Scientist: The target is ribosome hibernation promoting factor from Aeoliella: MQVRVSTRHGHLSEASKEKITKKVEKLRRLFDRLNDIQVVVDLKDEHNPIVEVQASAEKAKDFVASEKSTEMMAALDLVLDKLEKQLRRYKEKVVERHRDRDREGRQAESEYTADEEE

The starting binder is a nanobody: EVQLVESGGGLVQAGDSLRLSCTASGRTSDRLYTAWFRQAPGKEREFVSVISRISGRTDYADSVRGRFSISADSAKNTVYLQMNSLKPEDTAVYYCAVLDIGLSGILSDPDNYDHWGQGTQVTVSS

The predicted pose of the binder on its target:
């Protein structure tokens, strides 16, 4: 998994970028197929920074969230909470389909037939 | 509220190029992602391309990657879709859509977009 932190219309210290990277790394624990995470901090309004995070997974859709806050790290925390919720919901759907397919691997014809009859 | 107007559609021949425009008006400062979707008759709305106003990053559906290019002109509040090497299967109504700051989701899922234009017809003849 690759994490990239960049800024627009301003500058972040290496210490701030490292803080951001460490917070973002927790997403790897939630969804191990993540291969790229990009964080962009827009400082055009230094008093109201915008944080955008895009999480990309192999063979899956991109997950995105953004927030504006008076504090950059607060915006990041809100973004990460949103992404965590999205990733948990996606992971649960994948697990449910796998479990349902395993049970329905023995009943696959009946399920597909029932769906078509609806 | 933000309002979106698409333009630039029309009838073209296979292999031609066309440039669509999506101009935003009203409250545009909250607009974060602008996407193009398309819908052919009898089909579901399909993701085409997206651009982030903040990062400038773009993404494309596999069916259009390498042929279509999305760009933005922030001074005009306009997002463009340059469509090259058009094929009859590109025939559809093209919609632009916006996802605002503070919202989240999968960029290719039309259900995550808050604001939509009325659409512009693109017809590609053989």
């Amino acid at each position: 998994m690759q994490v990239r932190v960049s800024t627009r219309h301003g500058h972040l210290s290496e210490a701030s970028k490292e803080k951001i990277t460490k917070k973002v790394e927790k997403l790897r624990r939630l969804f191990d197929r993540l291969n790229d995470i990009q964080v962009v901090v827009d400082l055009k309004d230094e008093h109201n920074p915008i944080v955008e995070v895009q999480a990309s997974a192999e063979k899956a859709k991109d997950f995105v969230a953004s927030e504006k806050s008076t504090e950059m790290m607060a915006a990041l925390d809100l973004v990460l909470d949103k992404l965590e919720k999205q990733l948990r919901r996606y992971k649960e759907k994948v697990v449910e389909r796998h479990r349902d397919r395993d049970r329905e691997g023995r009943q696959a014809e009946s399920e597909y037939t029932a769906d078509e009859e609806e | 509220e933000v309002q979106l107007v698409e333009s630039g559609g029309g009838l073209v021949q296979a292999g031609d190029s066309l440039r669509l425009s999506c101009t935003a008006s009203g409250r545009t400062s909250d607009r974060l992602y602008t996407a193009w979707f398309r819908q052919a008759p009898g089909k579901e709305r399909e993701f085409v391309s997206v651009i982030s106003r903040i990062s400038g990053r773009t993404d494309y559906a596999d069916s259009v990657r390498g042929r279509f290019s999305i760009s933005a002109d922030s001074a005009k509040n306009t997002v463009y879709l340059q469509m090259n090497s058009l094929k009859p299967e590109d025939t559809a109504v093209y919609y632009c859509a916006v996802l605002d700051i503070g919202l989240s989701g999968i960029l290719s899922d039309p259900d995550n977009y808050d604001h939509w234009g009325q659409g512009t017809q693109v017809t590609v003849s053989s």

Numbering is sequential along each chain. Where does the nanobody sit?

Colleague: Across the target's strands and an adjoining helix. CDR1 and CDR2 meet target strand residues including Arg8, Val40, Glu52 and Gln54, while CDR3 reaches Lys61, Glu67, Lys68 and helical Lys82. All structures and binding effects here come from computation, not measurement.

Scientist: What does the binder mutant p.Arg57Lys + p.Ile101Leu do?

Colleague: Predicted binding is essentially unchanged, so the start remains the working design. In CDR2, Lys57 keeps arginine's hydrogen bond to target Gln54, drops the one to Gln38 and forms a salt bridge with Asp62. In CDR3, Leu101 loses isoleucine's contact with target Glu67 and Lys68, and binder Gly102 no longer bonds to Lys82. Gains and losses may cancel.

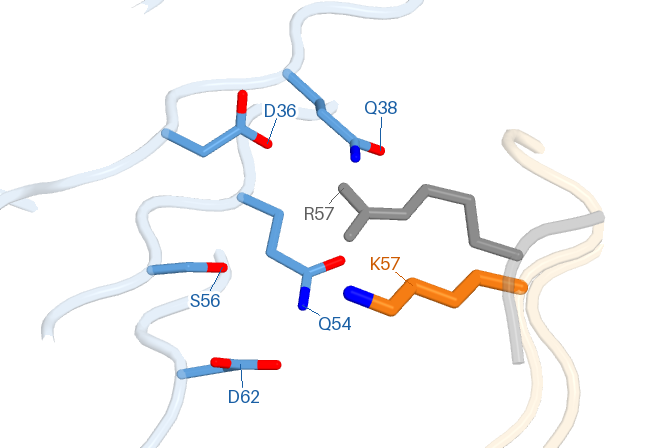
Position 57 with the old arginine in gray and the new lysine in orange, near target Asp36, Gln38, Gln54 and Asp62 in blue. The close-ups each come from a single predicted structure, whose polar contacts are dashed; the text follows the consensus of the predictions, so the two can differ.

Scientist: And p.Ser55Asn in CDR2?

Colleague: It is predicted to bind more weakly and is set aside. Ser55 lies against target Val40 and hydrogen-bonds to Glu52. Asparagine may be too large for that spot, but the mutant cannot be placed reliably, so its contacts are unknown.

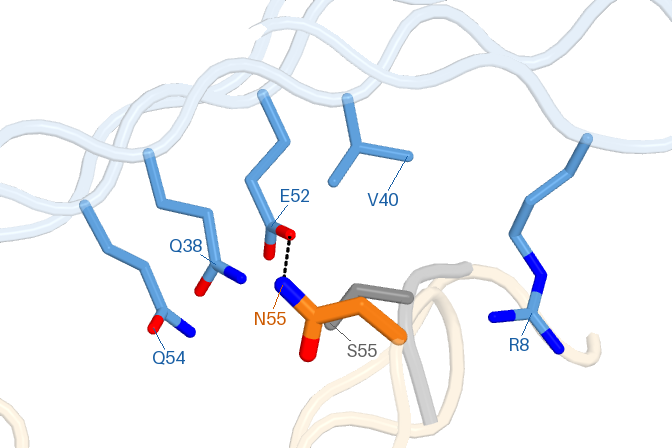
The p.Ser55Asn site with target Arg8, Val40 and Glu52.

Scientist: What about p.Gly105Asp in CDR3?

Colleague: That is a predicted loss, so glycine stays. Gly105 only grazes target Val64 and Gln86, and the mutant's position is uncertain. Perhaps the loop needs glycine's backbone freedom, or has no room for a side chain.

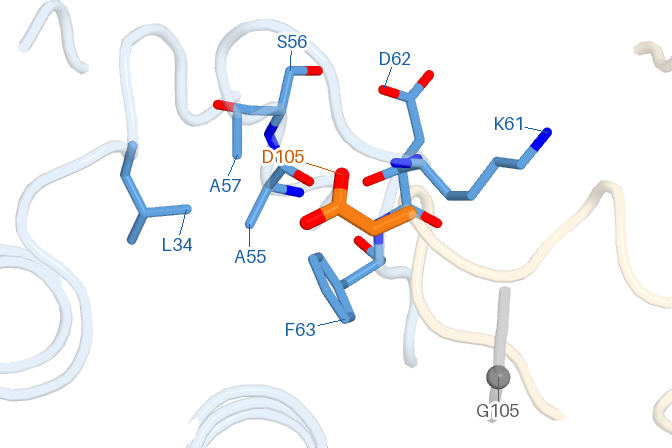
The p.Gly105Asp mutant laid onto the earlier design's pose, with target Lys61, Asp62 and Phe63.

Scientist: How does p.Tyr33Met in CDR1 fare?

Colleague: It is predicted to bind far more tightly and becomes the working design. Tyr33 touches target Val64 and hydrogen-bonds to Glu52; Met33 keeps only the Val64 contact. Meanwhile, binder Leu32 settles against Glu52, and the backbones of binder Gly102 and Leu107 bond to target Ser66 and Asp62. In this setting, the slimmer, flexible side chain may let the neighboring loops sit closer.

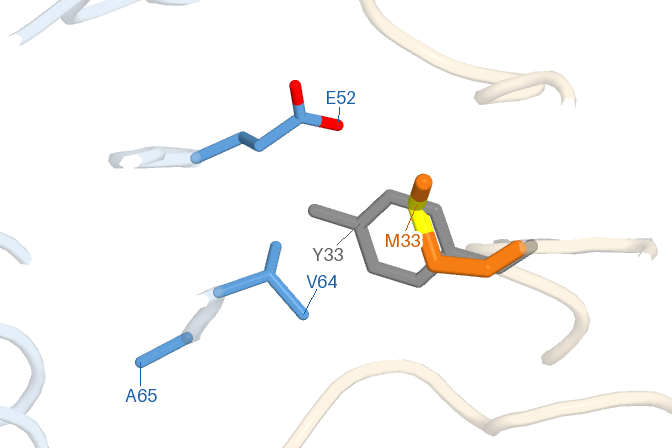
The p.Tyr33Met site with target Glu52, Val64 and Ala65.

Scientist: Does p.Ser104Asn in CDR3 alter anything?

Colleague: It is predicted to diminish binding greatly, so we keep serine. Both residues rest against target Ala65 and Lys82 and hydrogen-bond to Gln86. Asparagine adds packing with Gln86, and binder Ile101 touches Glu67. These contacts don't explain the loss, though crowding beside the helix is possible.

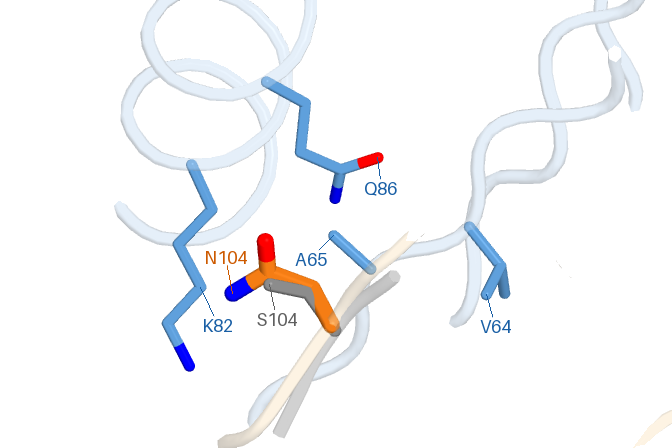
The p.Ser104Asn site with target Ala65, Lys82 and Gln86.

Scientist: What happens with p.Ile54Phe in CDR2?

Colleague: A large predicted loss, and it is dropped. Ile54 nestles against target Asp42, Ile50 and Glu52. Phe54 keeps the first two and makes a backbone hydrogen bond to Arg8, but leaves Glu52. A flat ring probably fits this surface less well than a compact, branched side chain.

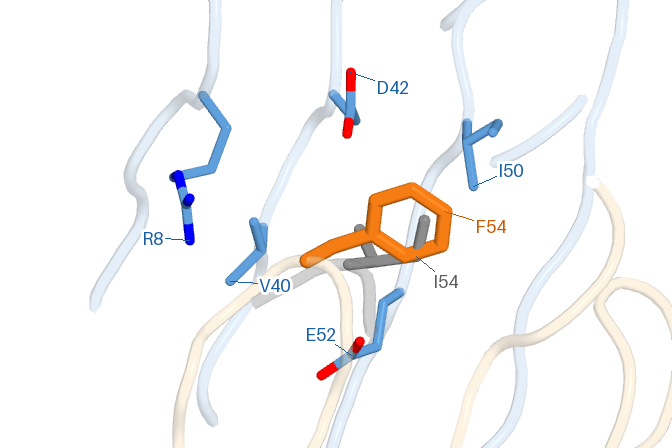
The p.Ile54Phe site with target Arg8, Asp42, Ile50 and Glu52.

Scientist: And p.Ser52Tyr + p.Leu99Val?

Colleague: This mutant is predicted to bind much more weakly, so neither mutation is kept. Ser52 in CDR2 hydrogen-bonds to target Glu52, while Leu99 in CDR3 just brushes Val64. No trustworthy arrangement emerges for the mutant. Tyrosine could be too bulky, but the pairing prevents us from blaming it alone.

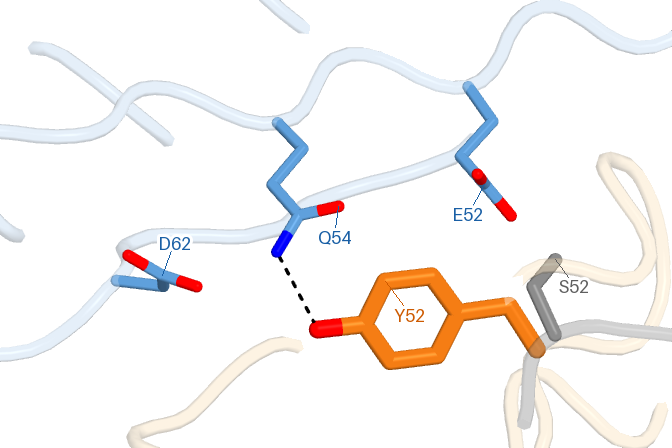
The p.Ser52Tyr site with target Glu52, Gln54 and Asp62.

Scientist: What does p.Gly105Trp give?

Colleague: Predicted binding falls sharply, and glycine stays. In the working design, Gly105 now makes a backbone-to-backbone hydrogen bond with target Val64. The mutant has no dependable placement. Together with the aspartate result, this suggests that the loop lies too close to the strand to accept a side chain here.

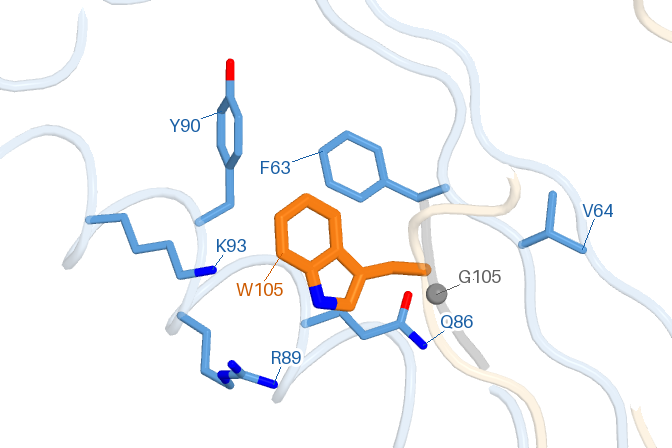
The p.Gly105Trp site with target Phe63, Val64, Gln86 and Tyr90.

Scientist: How about p.Asp59Arg in CDR2?

Colleague: That is predicted to boost binding, and it joins Met33 in the working design. Asp59 puts a negative charge near target Asp62, whereas Arg59 lies against that residue and forms a salt bridge. Turning repulsion into attraction is the likely explanation.

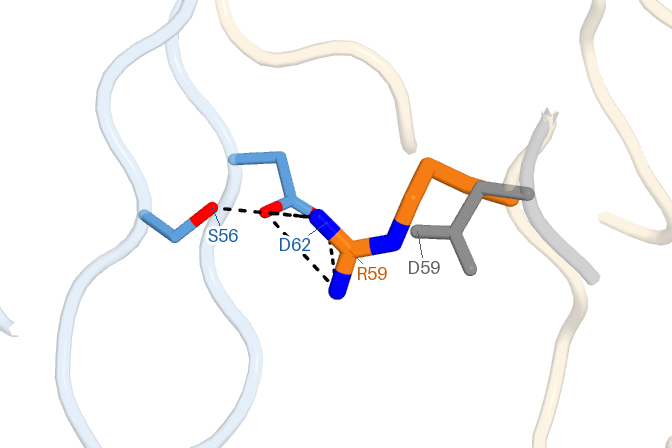
The p.Asp59Arg site with target Ser56 and Asp62.

Scientist: What is the effect of p.Ser52Gly?

Colleague: Predicted binding holds about level, and serine is retained. Glycine gives up the hydrogen bond to target Glu52, while binder Ile54 loses contact with Glu52 and binder Ser55 with Val40. The bond seems dispensable, so any problem with tyrosine here is more plausibly its bulk.

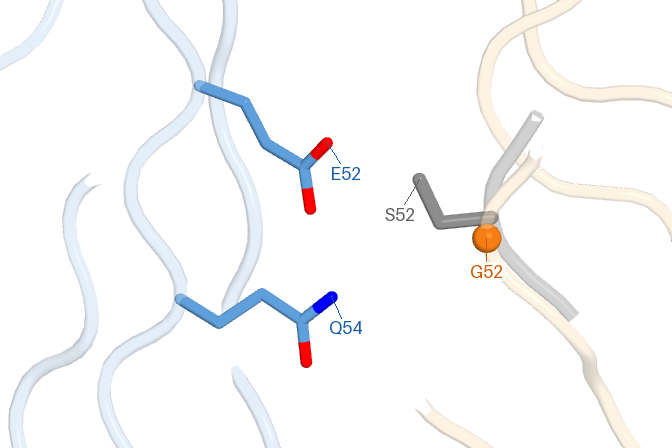
The p.Ser52Gly site with target Glu52 and Gln54.

Scientist: And p.Leu32His + p.Leu103Ser?

Colleague: A predicted gain, and both enter the working design. In CDR1, Leu32 simply leans on target Glu52 and Ser66. His32 also hydrogen-bonds to them and touches Ala65. In CDR3, position 103 skims target Val64, Ala65, Ser66 and Lys82 with either side chain.

Elsewhere, binder Ser55 gains a backbone bond to Arg8, Arg57 bonds to Gln54 and Ile101 meets Glu67, while Ile54 leaves Asp42 and Gly102 loses its bond to Ser66. Histidine's polar ring seems well suited to its polar neighbors, but neither mutation is tested alone.

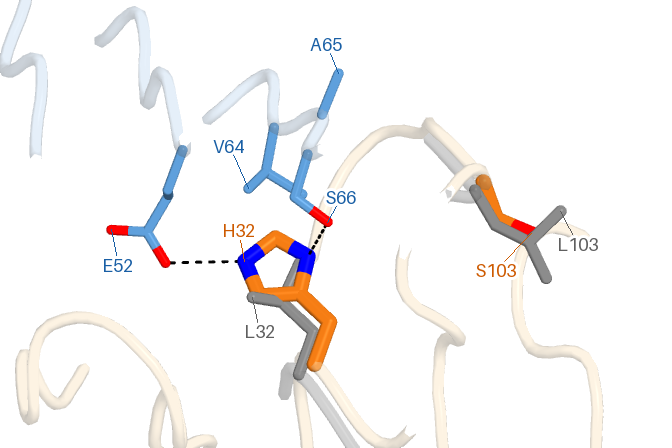
The p.Leu32His + p.Leu103Ser mutant with target Glu52, Val64, Ala65 and Ser66.

Scientist: What does reversing a charge with p.Arg57Glu do?

Colleague: It makes no real difference to predicted binding, so arginine stays. Arg57 forms a salt bridge with target Asp36, touches Gln38 and hydrogen-bonds to Gln54. Glu57 touches and bonds to Gln38, while binder Arg59 takes over Gln54. Glutamine can both donate and accept hydrogen bonds, which may be why either charge is tolerated.

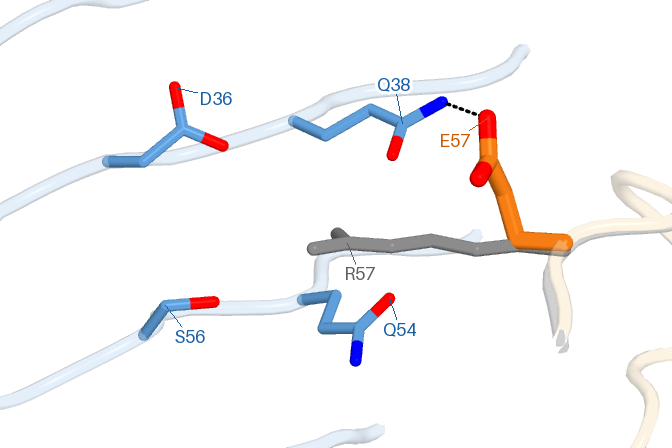
The p.Arg57Glu site with target Asp36, Gln38 and Gln54.

Scientist: What about p.Arg53Ile + p.Ser55Leu, both in CDR2?

Colleague: The pair is predicted to bind far more weakly and is discarded. Arg53 has only a glancing contact with target Arg8, and Ile53 has no lasting one. Leu55 lies against Val40 and Glu52 but lacks serine's hydrogen bond to Glu52 and its backbone bond to Arg8. Binder Ile54 also leaves Glu52, although Gly102 regains its bond to Ser66. Given the asparagine result, position 55 probably needs a small residue, but Ile53 may contribute too.

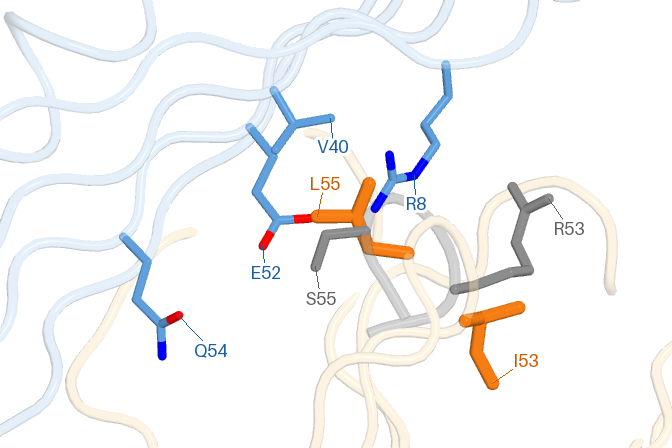
The p.Arg53Ile + p.Ser55Leu mutant with target Arg8, Val40 and Glu52.

Scientist: And p.Asp30Ser in CDR1?

Colleague: It is predicted to be neutral, so aspartate remains. Neither residue keeps a contact with the target, which probably accounts for that. Binder Arg59 picks up a hydrogen bond to target Gln54, without evident benefit.

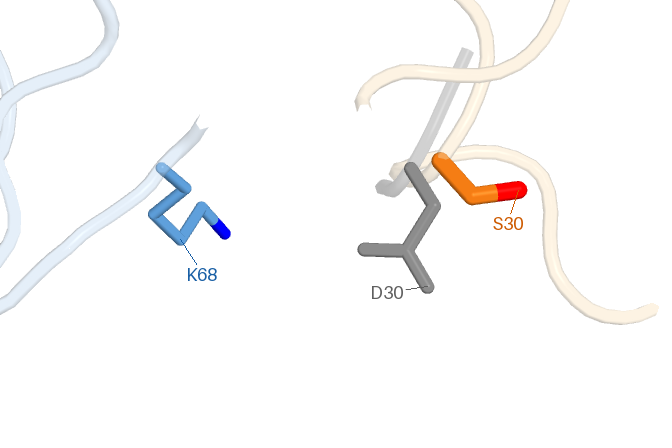
The p.Asp30Ser site with target Lys68.

Scientist: What comes of restoring tyrosine with p.Met33Tyr?

Colleague: Predicted binding stays about the same, and we keep methionine. Met33 touches target Gln54 and Val64. Tyr33 keeps Val64 and hydrogen-bonds to Gln54, while binder Gly102 bonds to Ser66. Methionine's earlier advantage therefore seems to depend on context. With binder His32 now engaging target Glu52, tyrosine may be accommodated differently.

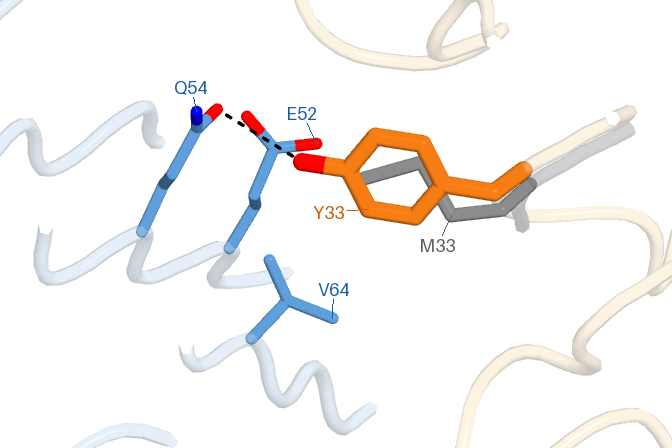
The p.Met33Tyr site with target Glu52, Gln54 and Val64.

Scientist: Which design comes out best overall?

Colleague: The one carrying p.Leu32His + p.Tyr33Met + p.Asp59Arg + p.Leu103Ser. It is predicted to bind far more tightly than the start, and its interface is modelled with confidence.

Its sequence is: EVQLVESGGGLVQAGDSLRLSCTASGRTSDRHMTAWFRQAPGKEREFVSVISRISGRTRYADSVRGRFSISADSAKNTVYLQMNSLKPEDTAVYYCAVLDIGSSGILSDPDNYDHWGQGTQVTVSS

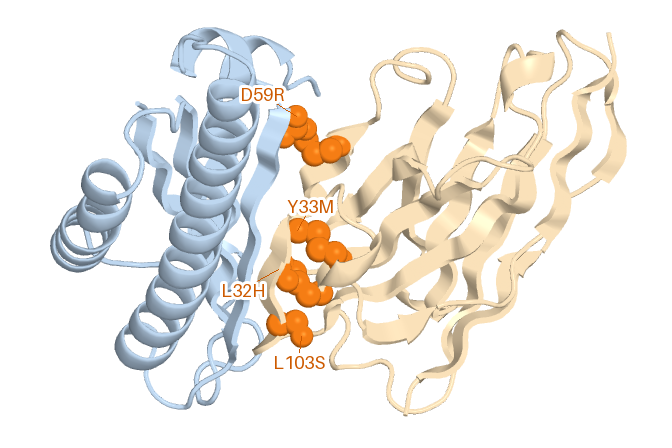
The final complex, with the target pale blue, the binder pale orange and side chains that differ from the start as orange spheres.

Scientist: So what does this target want from a binder?

Colleague: The predictions favor loops that lie close against its strands. In CDR3, binder Gly102, Gly105 and Leu107 pair their backbones with target Ser66, Val64 and Asp62, while small Ser104 bonds to Gln86 on the helix. Around target Glu52, they favor compact, branched Ile54, small, polar Ser55 and, at least alongside Ser103, a hydrogen-bonding histidine at 32. Binder position 33 covers target Val64, with methionine or tyrosine serving in the final setting. Position 59 prefers a positive charge facing target Asp62.

Binder positions 30 and 57 look tolerant, and 52 accepts serine or glycine. The predictions argue against a negative charge at 59, an aromatic ring at 54, larger residues at 55 or 104, replacing Gly105 and, less certainly, bulk at 52.